Fitting an antibody to the helix and loop of a DUF6894 protein

A binding site that mixes oily and charged side chains poses two problems at once. The binder has to cover the nonpolar surface, and it has to offer partners to the polar groups that it cuts off from water. The DUF6894 domain-containing protein from Bradyrhizobium has such a site, where a helix bearing leucine and aromatic residues lies beside a loop and strands rich in charge.

Target sequence: MQTFYFDRKDGVPIRDRIGKQFSSDAEAIEYSKTLAAHFRKEAPAEPDLAIVVVSESGREIHREPVHPAAIS

Starting antibody Fv: VH: EVQLVQSGAEVKKPGSSVKVSCKASGGSFKLSDISWVRQAPGQGLEWMGGIDTLNGSTNYAQKFQGRVTITADESTSTAYMELSSLRSEDTAVYYCARRLILKNGVISWGQGTLVTVSS VL: NFMLTQPHSVSESPGKTVTISCTRSSGSITSNAVYWYQQRPGSAPTTVIYRDDERPSGVPDRFSGSIDSSSNSASLTISGLKTEDEADYYCQSYEGDPVPVVFGGGTKLTVL

Backbone model:
């Protein structure tokens, strides 16, 4: 089990200083997609908002846009 | 408006079990961390355990490991805490507390449930 | 595993400022978010500070939270002290995830 942090970023980061434990990077990344989907549904007004997955060592491992761009 | 409403007070005999409910209204239930915290008469707050309502993952304080079970039912927006093998030392007010991830992690508290264990 | 240590009691006069400390025994106070709760006699706790220094809606701005990394502590400061502020105050933090949760022992505030 390893702790991951889910920062919110819309220009200025809001650090997650609580974290959640997962057994793998892949599980943490999947959680970020679920979190982004709920933010998309609940808070549609922030077009540049992203969920940034940060390992317990401080390394960014994934960035999930809350409002993904339209498919071209 | 976020509210947590707990089930009513209970009187139990030693050796029995109690199950306290905590019904949430307002906010997304699935993006909540729900903790159970107890307070014996005249004492401080003691964390018992918690549940991630998205994936059902639980964590228990070592003191209560094996005696406490925390569950959540999304369809009713209700969390439960069951404590088994009750002793007189388990007499306390039991609180649920909910961290609201979509509200920047603010925590709201239930009103408390008095559980009295007497022989 | 760490502990949060609070003074057992503090007292101050109405209109003055009081500060309640919360010292972390191991690891850095800055590693995890700190919360503060007010509990009046016979009532459930209510949140007065979340994420170190943020106030929930409805909490007066005379309540403030701060972190001091040099003393490895958090503080709750109540300015313009009122008699209704007389309560127990608890700090709380985390061990690197939403669980397990660590509570301080609580501080009884008396307003004289």
């Amino acid at each position: 089990m390893q702790t991951f942090y889910f920062d919110r970023k819309d220009g200025v980061p809001i650090r997650d200083r609580i974290g959640k434990q997962f057994s793998s990077d892949a599980e943490a990344i999947e959680y970020s997609k679920t979190l982004a989907a709920h933010f998309r549904k609940e808070a549609p007004a922030e077009p540049d908002l992203a969920i940034v997955v940060v390992s317990e060592s401080g390394r960014e491992i994934h960035r999930e846009p809350v409002h993904p761009a339209a498919i071209s | 408006e976020v509210q947590l409403v707990q089930s009513g007070a209970e009187v139990k005999k030693p050796g029995s079990s109690v199950k306290v409910s905590c019904k949430a209204s307002g906010g997304s239930f699935k993006l909540s961390d729900i903790s159970w915290v107890r307070q014996a008469p005249g004492q401080g707050l003691e964390w018992m355990g918690g549940i991630d309502t998205l994936n059902g993952s639980t964590n228990y304080a070592q003191k209560f490991q094996g005696r406490v079970t925390i569950t959540a039912d999304e369809s009713t927006s209700t969390a439960y805490m069951e404590l088994s093998s009750l002793r007189s030392e388990d007499t306390a007010v039991y609180y649920c507390a909910r961290r609201l991830i979509l509200k920047n992690g603010v925590i709201s508290w239930g009103q408390g449930t008095l559980v009295t264990v007497s022989s | 595993n760490f502990m949060l240590t609070q003074p057992h009691s503090v007292s101050e006069s109405p209109g003055k400022t009081v500060t309640i400390s919360c010292t972390r025994s191991s690891g850095s106070i800055t590693s995890n978010a700190v919360y503060w709760y007010q509990q009046r006699p016979g009532s459930a706790p209510t949140t007065v500070i979340y994420r170190d220094d943020e106030r929930p809606s409805g909490v007066p701005d005379r309540f403030s939270g701060s972190i001091d990394s040099s003393s490895n502590s958090a503080s709750l400061t109540i300015s313009g002290l009122k008699t209704e502020d007389e309560a127990d105050y608890y700090c709380q933090s985390y061990e690197g995830d939403p669980v397990p949760v660590v509570f301080g022992g609580g501080t009884k505030l008396t307003v004289l």

Antibody residues are labelled heavy or light, and numbering is sequential along each chain. Each step compares a variant with the running best, which is initially the starting design. All structures and outcomes here are computed, and would need to be checked by experiment.

In the starting model, heavy L31, L54 and L102 rest against the target helix, between Y31 and E42. Heavy D52 forms a salt bridge with target K20. The light chain holds target loop residue R17 through backbone hydrogen bonds and a salt bridge from light D52, while light Y35, light Y94 and heavy R99 gather around target I18.

Step 1 combines heavy L102F with light Y35L, and the calculation disfavors the pair. Beforehand, the CDR-H3 leucine lies against target F39 and E42, and the CDR-L1 tyrosine against target I18. One side chain grows while the other loses its ring, but the variant cannot be placed reliably on the target, so the cause stays open.

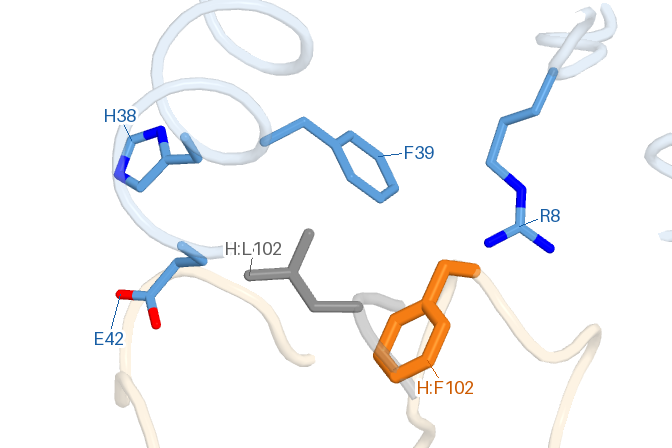
Heavy L102F is overlaid on the earlier pose near target R8, H38, F39 and E42, with the old side chain gray, the new one orange and the target residues blue. In every panel, a dashed line is a polar contact in that particular model; the discussion ignores those that don't recur across predictions.

In step 2, heavy R99D/light S31E is predicted to be harmful. Heavy R99 in CDR-H3 had leaned on target I18, while light S31 in CDR-L1 only grazed target R17. No dependable structure emerges. A short, charged aspartate is plausibly a poor cover for isoleucine, though the glutamate may also contribute.

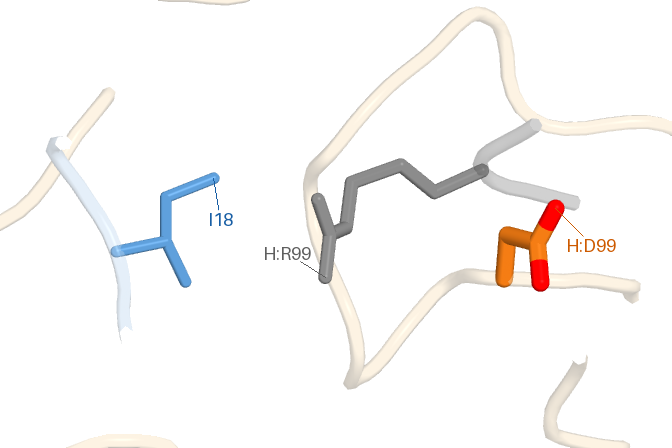
Heavy R99D is shown with target I18.

With heavy L31M in step 3, the modelled interface improves greatly, and the variant becomes the running best. This CDR-H1 position keeps its contacts with target L35 and H38 and now reaches F39, probably because methionine is longer and more flexible. Elsewhere, heavy D52 and N55 settle against target Y31, with D52 making a hydrogen bond. Target R8 loses a hydrogen bond from heavy N104 but is also relieved of the nearby positive charge of light R51. The benefit may come from this wider adjustment as much as from the added reach.

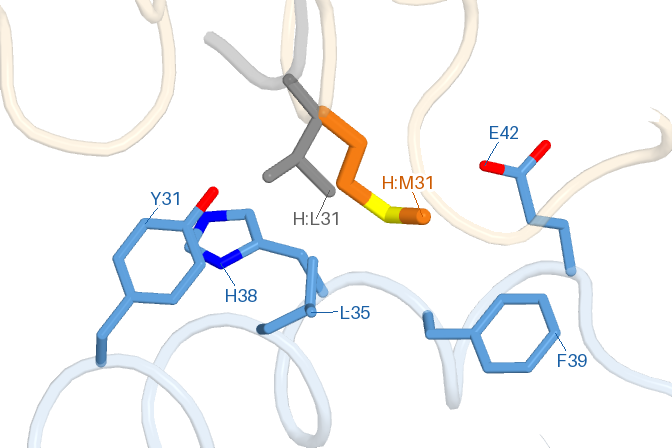
Heavy L31M is shown with target Y31, L35, H38, F39 and E42.

Step 4, heavy M31Y/light Y35F, is expected to give a much weaker binder. The methionine had fitted against target L35, H38 and F39, where a rigid tyrosine ring may be too bulky. Light Y35, by now only brushing target I18, loses its hydroxyl. Without a trustworthy model of the complex, neither change can be singled out.

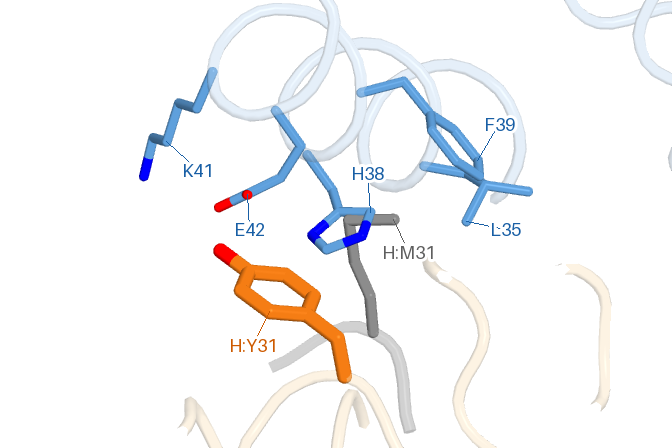
Heavy M31Y appears beside target L35, H38, F39 and E42.

Light V99T, in step 5, is strongly disfavored by the calculation. The CDR-L3 valine had sat against target G19 and Q21, and the threonine's placement is uncertain. The two side chains are nearly the same size, which suggests that the cost lies in putting a hydroxyl where a methyl group was packed.

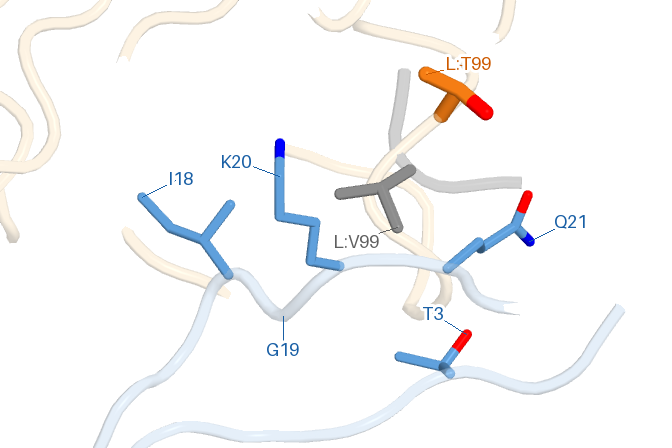
Light V99T is shown among target T3, I18, G19, K20 and Q21.

Step 6 brings heavy D33V/N55D, and the modelled interaction gets stronger, so both changes join the running best. Heavy D33 in CDR-H1 gives up its salt bridge to target K20, and the valine makes no lasting contact. Heavy D55 in CDR-H2 forms a new bridge to that lysine while staying against target Y31. Heavy S57 also gains a hydrogen bond to target K20. The negative charge has in effect moved to another loop, where it may meet the lysine at a better angle.

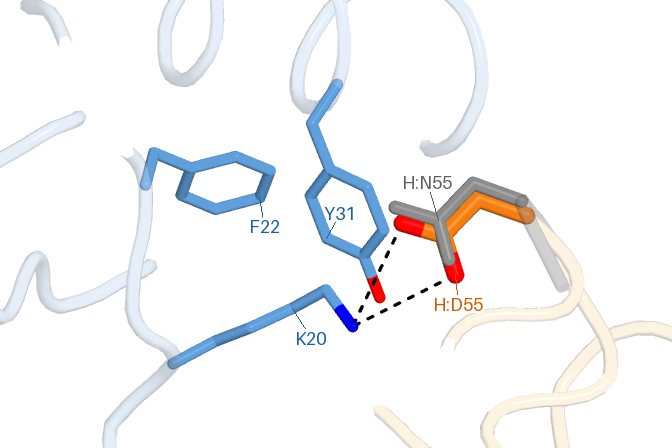
Heavy N55D is shown with target K20, F22 and Y31.

In step 7, heavy D55Y/light G96H is predicted to be very harmful. Tyrosine removes a charge that paired with target K20. Histidine replaces a CDR-L3 glycine whose backbone bonded to target T3, and may restrict the shape of that loop. Either could matter, as the variant has no well-defined binding position.

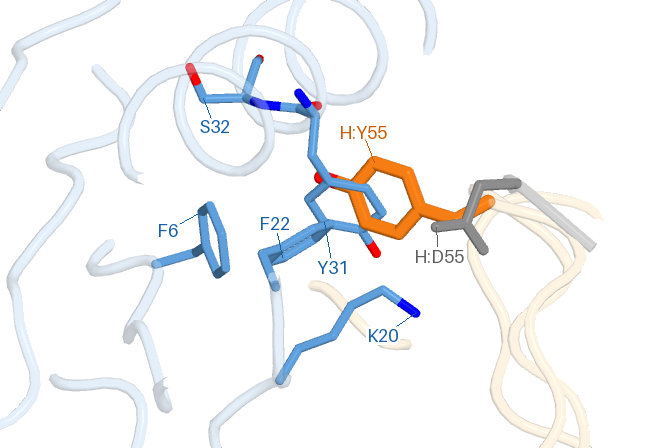
Heavy D55Y is overlaid on the earlier pose near target K20, F22 and Y31.

Step 8 joins heavy S28G/L54F to light D97T, and the modelled interface deteriorates. Heavy L54 in CDR-H2 had spanned target Y31, T34, L35 and H38, whereas phenylalanine touches only the first two. Heavy M31 also loses target F39, and heavy D52 loses its hydrogen bond to target Y31. Light T97 rests on target Q21, which the aspartate only skimmed, and heavy position 28 has no stable contact in either form. A poorer fit along the helix is a likely explanation, though no change is tested alone.

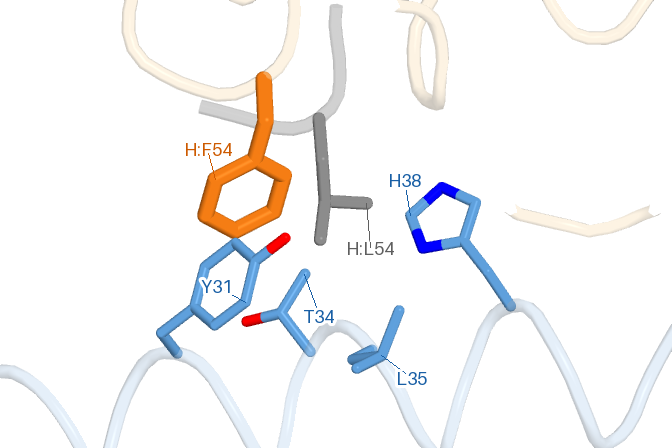
Heavy L54F appears with target Y31, T34, L35 and H38.

Heavy S57T, in step 9, is predicted to be harmless but no help, so the running best keeps serine. Both residues offer a hydroxyl from CDR-H2, and both form a hydrogen bond to target K20. The extra methyl group seems to matter little.

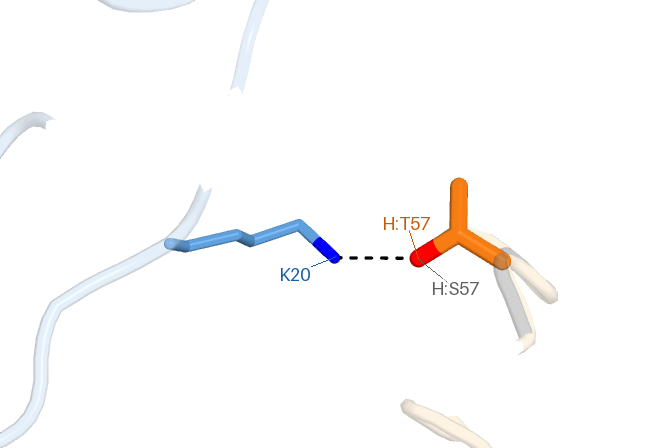
Heavy S57T is shown with target K20.

Step 10, heavy L102M, leaves the modelled interaction about as strong as before, and leucine stays. In the running best it touches target L35, F39 and I51. Methionine keeps the first two and trades I51 for target R8, apparently an even exchange between similar nonpolar side chains.

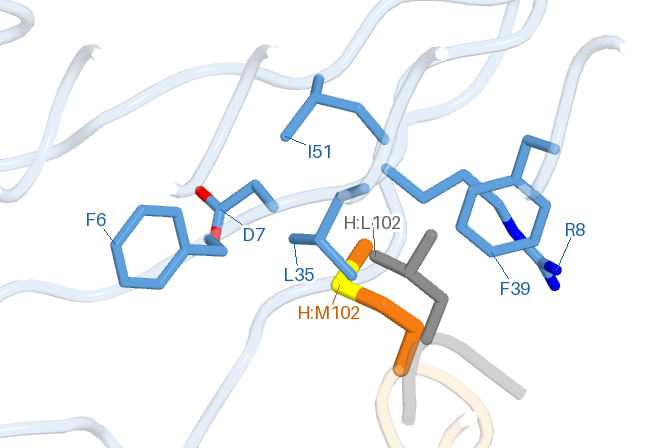
Heavy L102M is shown among target R8, L35, F39 and I51.

Step 11 pairs heavy M31L with light P100K, a combination that the calculation favors and that becomes the running best. The restored leucine touches target H38 and E42 in place of L35, H38 and F39, and several CDR-H3 contacts fall away. In CDR-L3, however, lysine lies along target Q21 and hydrogen bonds to it, where proline had no consistent contact. Light D97 also gains hydrogen bonds to the backbone of target I18 and Q21. Since methionine was preferred in step 3, the light chain is the likelier source of the gain, but that is an inference.

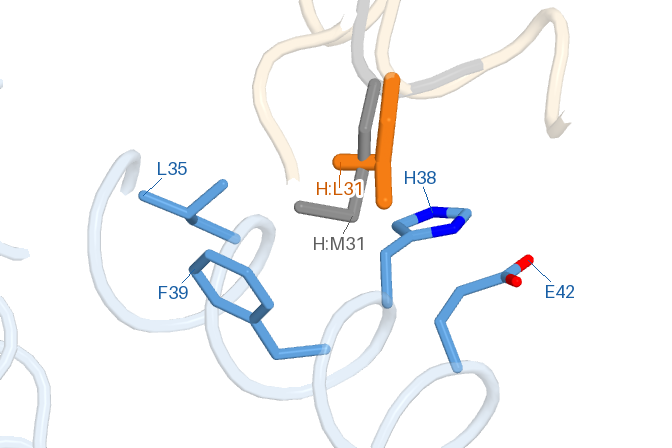
Heavy M31L appears beside target L35, H38, F39 and E42.

In step 12, heavy T53L with light R51K/P98Y is expected to make a stronger binder, and all three changes are carried forward. Light P98 in CDR-L3 had touched target I18 and K20. Tyrosine keeps both, extends to target D16, G19 and Y31, hydrogen bonds to D16 and pairs its backbone with that of G19. A broad ring with a polar tip seems well suited to this mixed surface. Heavy L102 also gains a backbone hydrogen bond to target R8, while light D97 loses its bond to target I18. Heavy position 53 still has no regular contact, and light position 51 stays at the fringe near target I14, although indirect effects from either are possible.

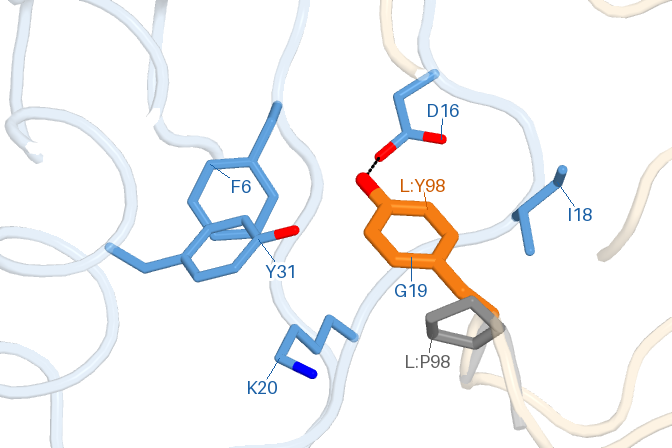
Light P98Y is shown with target D16, I18, G19, K20 and Y31.

With heavy L102F/light D97S in step 13, the modelled interaction gets weaker. Phenylalanine retains the leucine's contacts and adds target F6. Serine, however, gives up the aspartate's hold on target K20 and Q21 and only brushes I18 and G19. The salt bridge from heavy K103 to target E42 and the bond from light G96 to target T3 also disappear. These losses appear to outweigh any benefit from the larger ring.

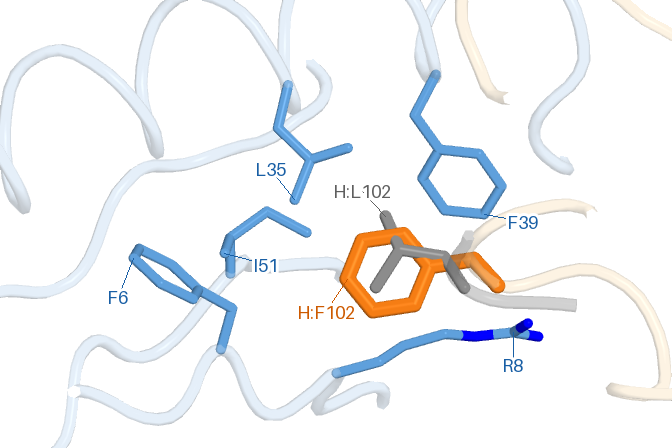
Heavy L102F is shown among target F6, R8, L35, F39 and I51.

Step 14 is heavy L54H, and the modelled interface deteriorates sharply. Leucine had covered target Y31, T34, L35 and H38, and no reliable arrangement is found for histidine. A polar ring is probably a poor match for this stretch of helix. Together with step 8, this suggests that leucine's branched shape matters as well as its oiliness.

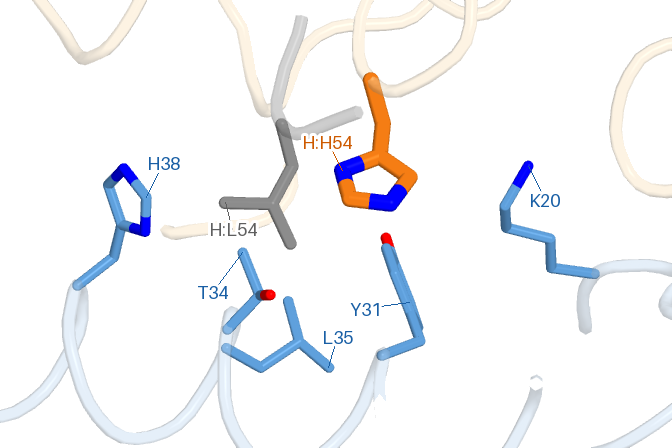
Heavy L54H appears with target Y31, T34, L35 and H38.

Heavy D52W/light D97L, in step 15, is heavily disfavored by the calculation. Heavy D52 in CDR-H2 had linked target K20 and Y31 through a salt bridge and a hydrogen bond, and light D97 had bonded to the backbone of target Q21. The new geometry is uncertain, but neither bulky replacement can do the work of a carboxylate.

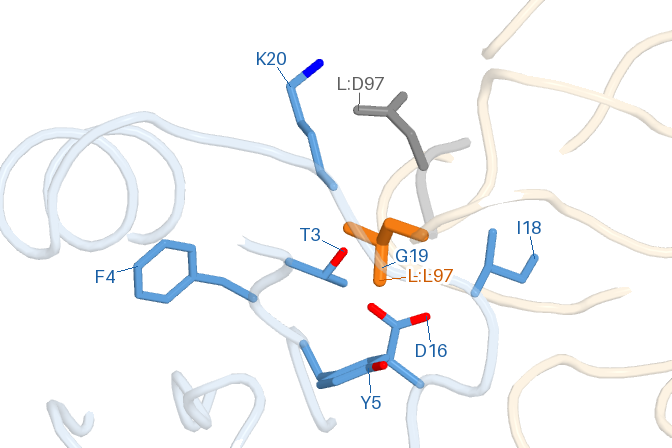
Light D97L is overlaid on the earlier pose near target T3, I18, G19 and K20.

The best design overall comes from step 12 and is predicted to be a much stronger binder than the start. It carries heavy D33V/T53L/N55D and light R51K/P98Y/P100K, with heavy position 31 back at leucine.

Final sequence: VH: EVQLVQSGAEVKKPGSSVKVSCKASGGSFKLSVISWVRQAPGQGLEWMGGIDLLDGSTNYAQKFQGRVTITADESTSTAYMELSSLRSEDTAVYYCARRLILKNGVISWGQGTLVTVSS VL: NFMLTQPHSVSESPGKTVTISCTRSSGSITSNAVYWYQQRPGSAPTTVIYKDDERPSGVPDRFSGSIDSSSNSASLTISGLKTEDEADYYCQSYEGDYVKVVFGGGTKLTVL

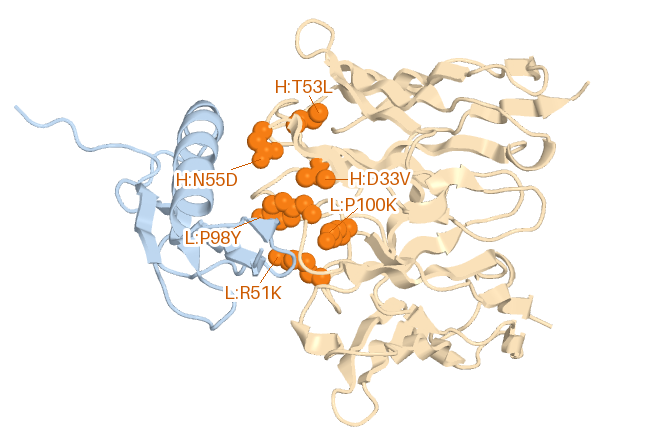
The whole final complex is shown with the target pale blue, the binder pale orange and the side chains that differ from the start as orange spheres.

Along the target helix, the predictions favor medium-sized nonpolar side chains: leucine at heavy 54, and leucine or methionine at heavy 31 and 102. Around target K20, they favor aspartates at heavy 52 and 55, supported by a small hydroxyl-bearing residue at heavy 57. At the target loop, the preferred design holds R17 with the CDR-L1 backbone and light D52, and covers I18 with heavy R99 and light Y94. Its CDR-L3 spreads a tyrosine at light 98 across that loop and offers light D97 and K100 as polar partners for target Q21.

The predictions argue most directly against histidine at heavy 54 and threonine in place of valine at light 99, each tested alone. Variants that put aromatic rings at heavy 31, 54 or 102, or that replace heavy R99, light G96 or the aspartates at heavy 52, heavy 55 and light 97, also fare worse, though that evidence comes from combined changes. Overall, the calculations favor aliphatic packing on the helix, negative charge beside target K20 and R17, and a light chain that follows the target loop with hydrogen bonds.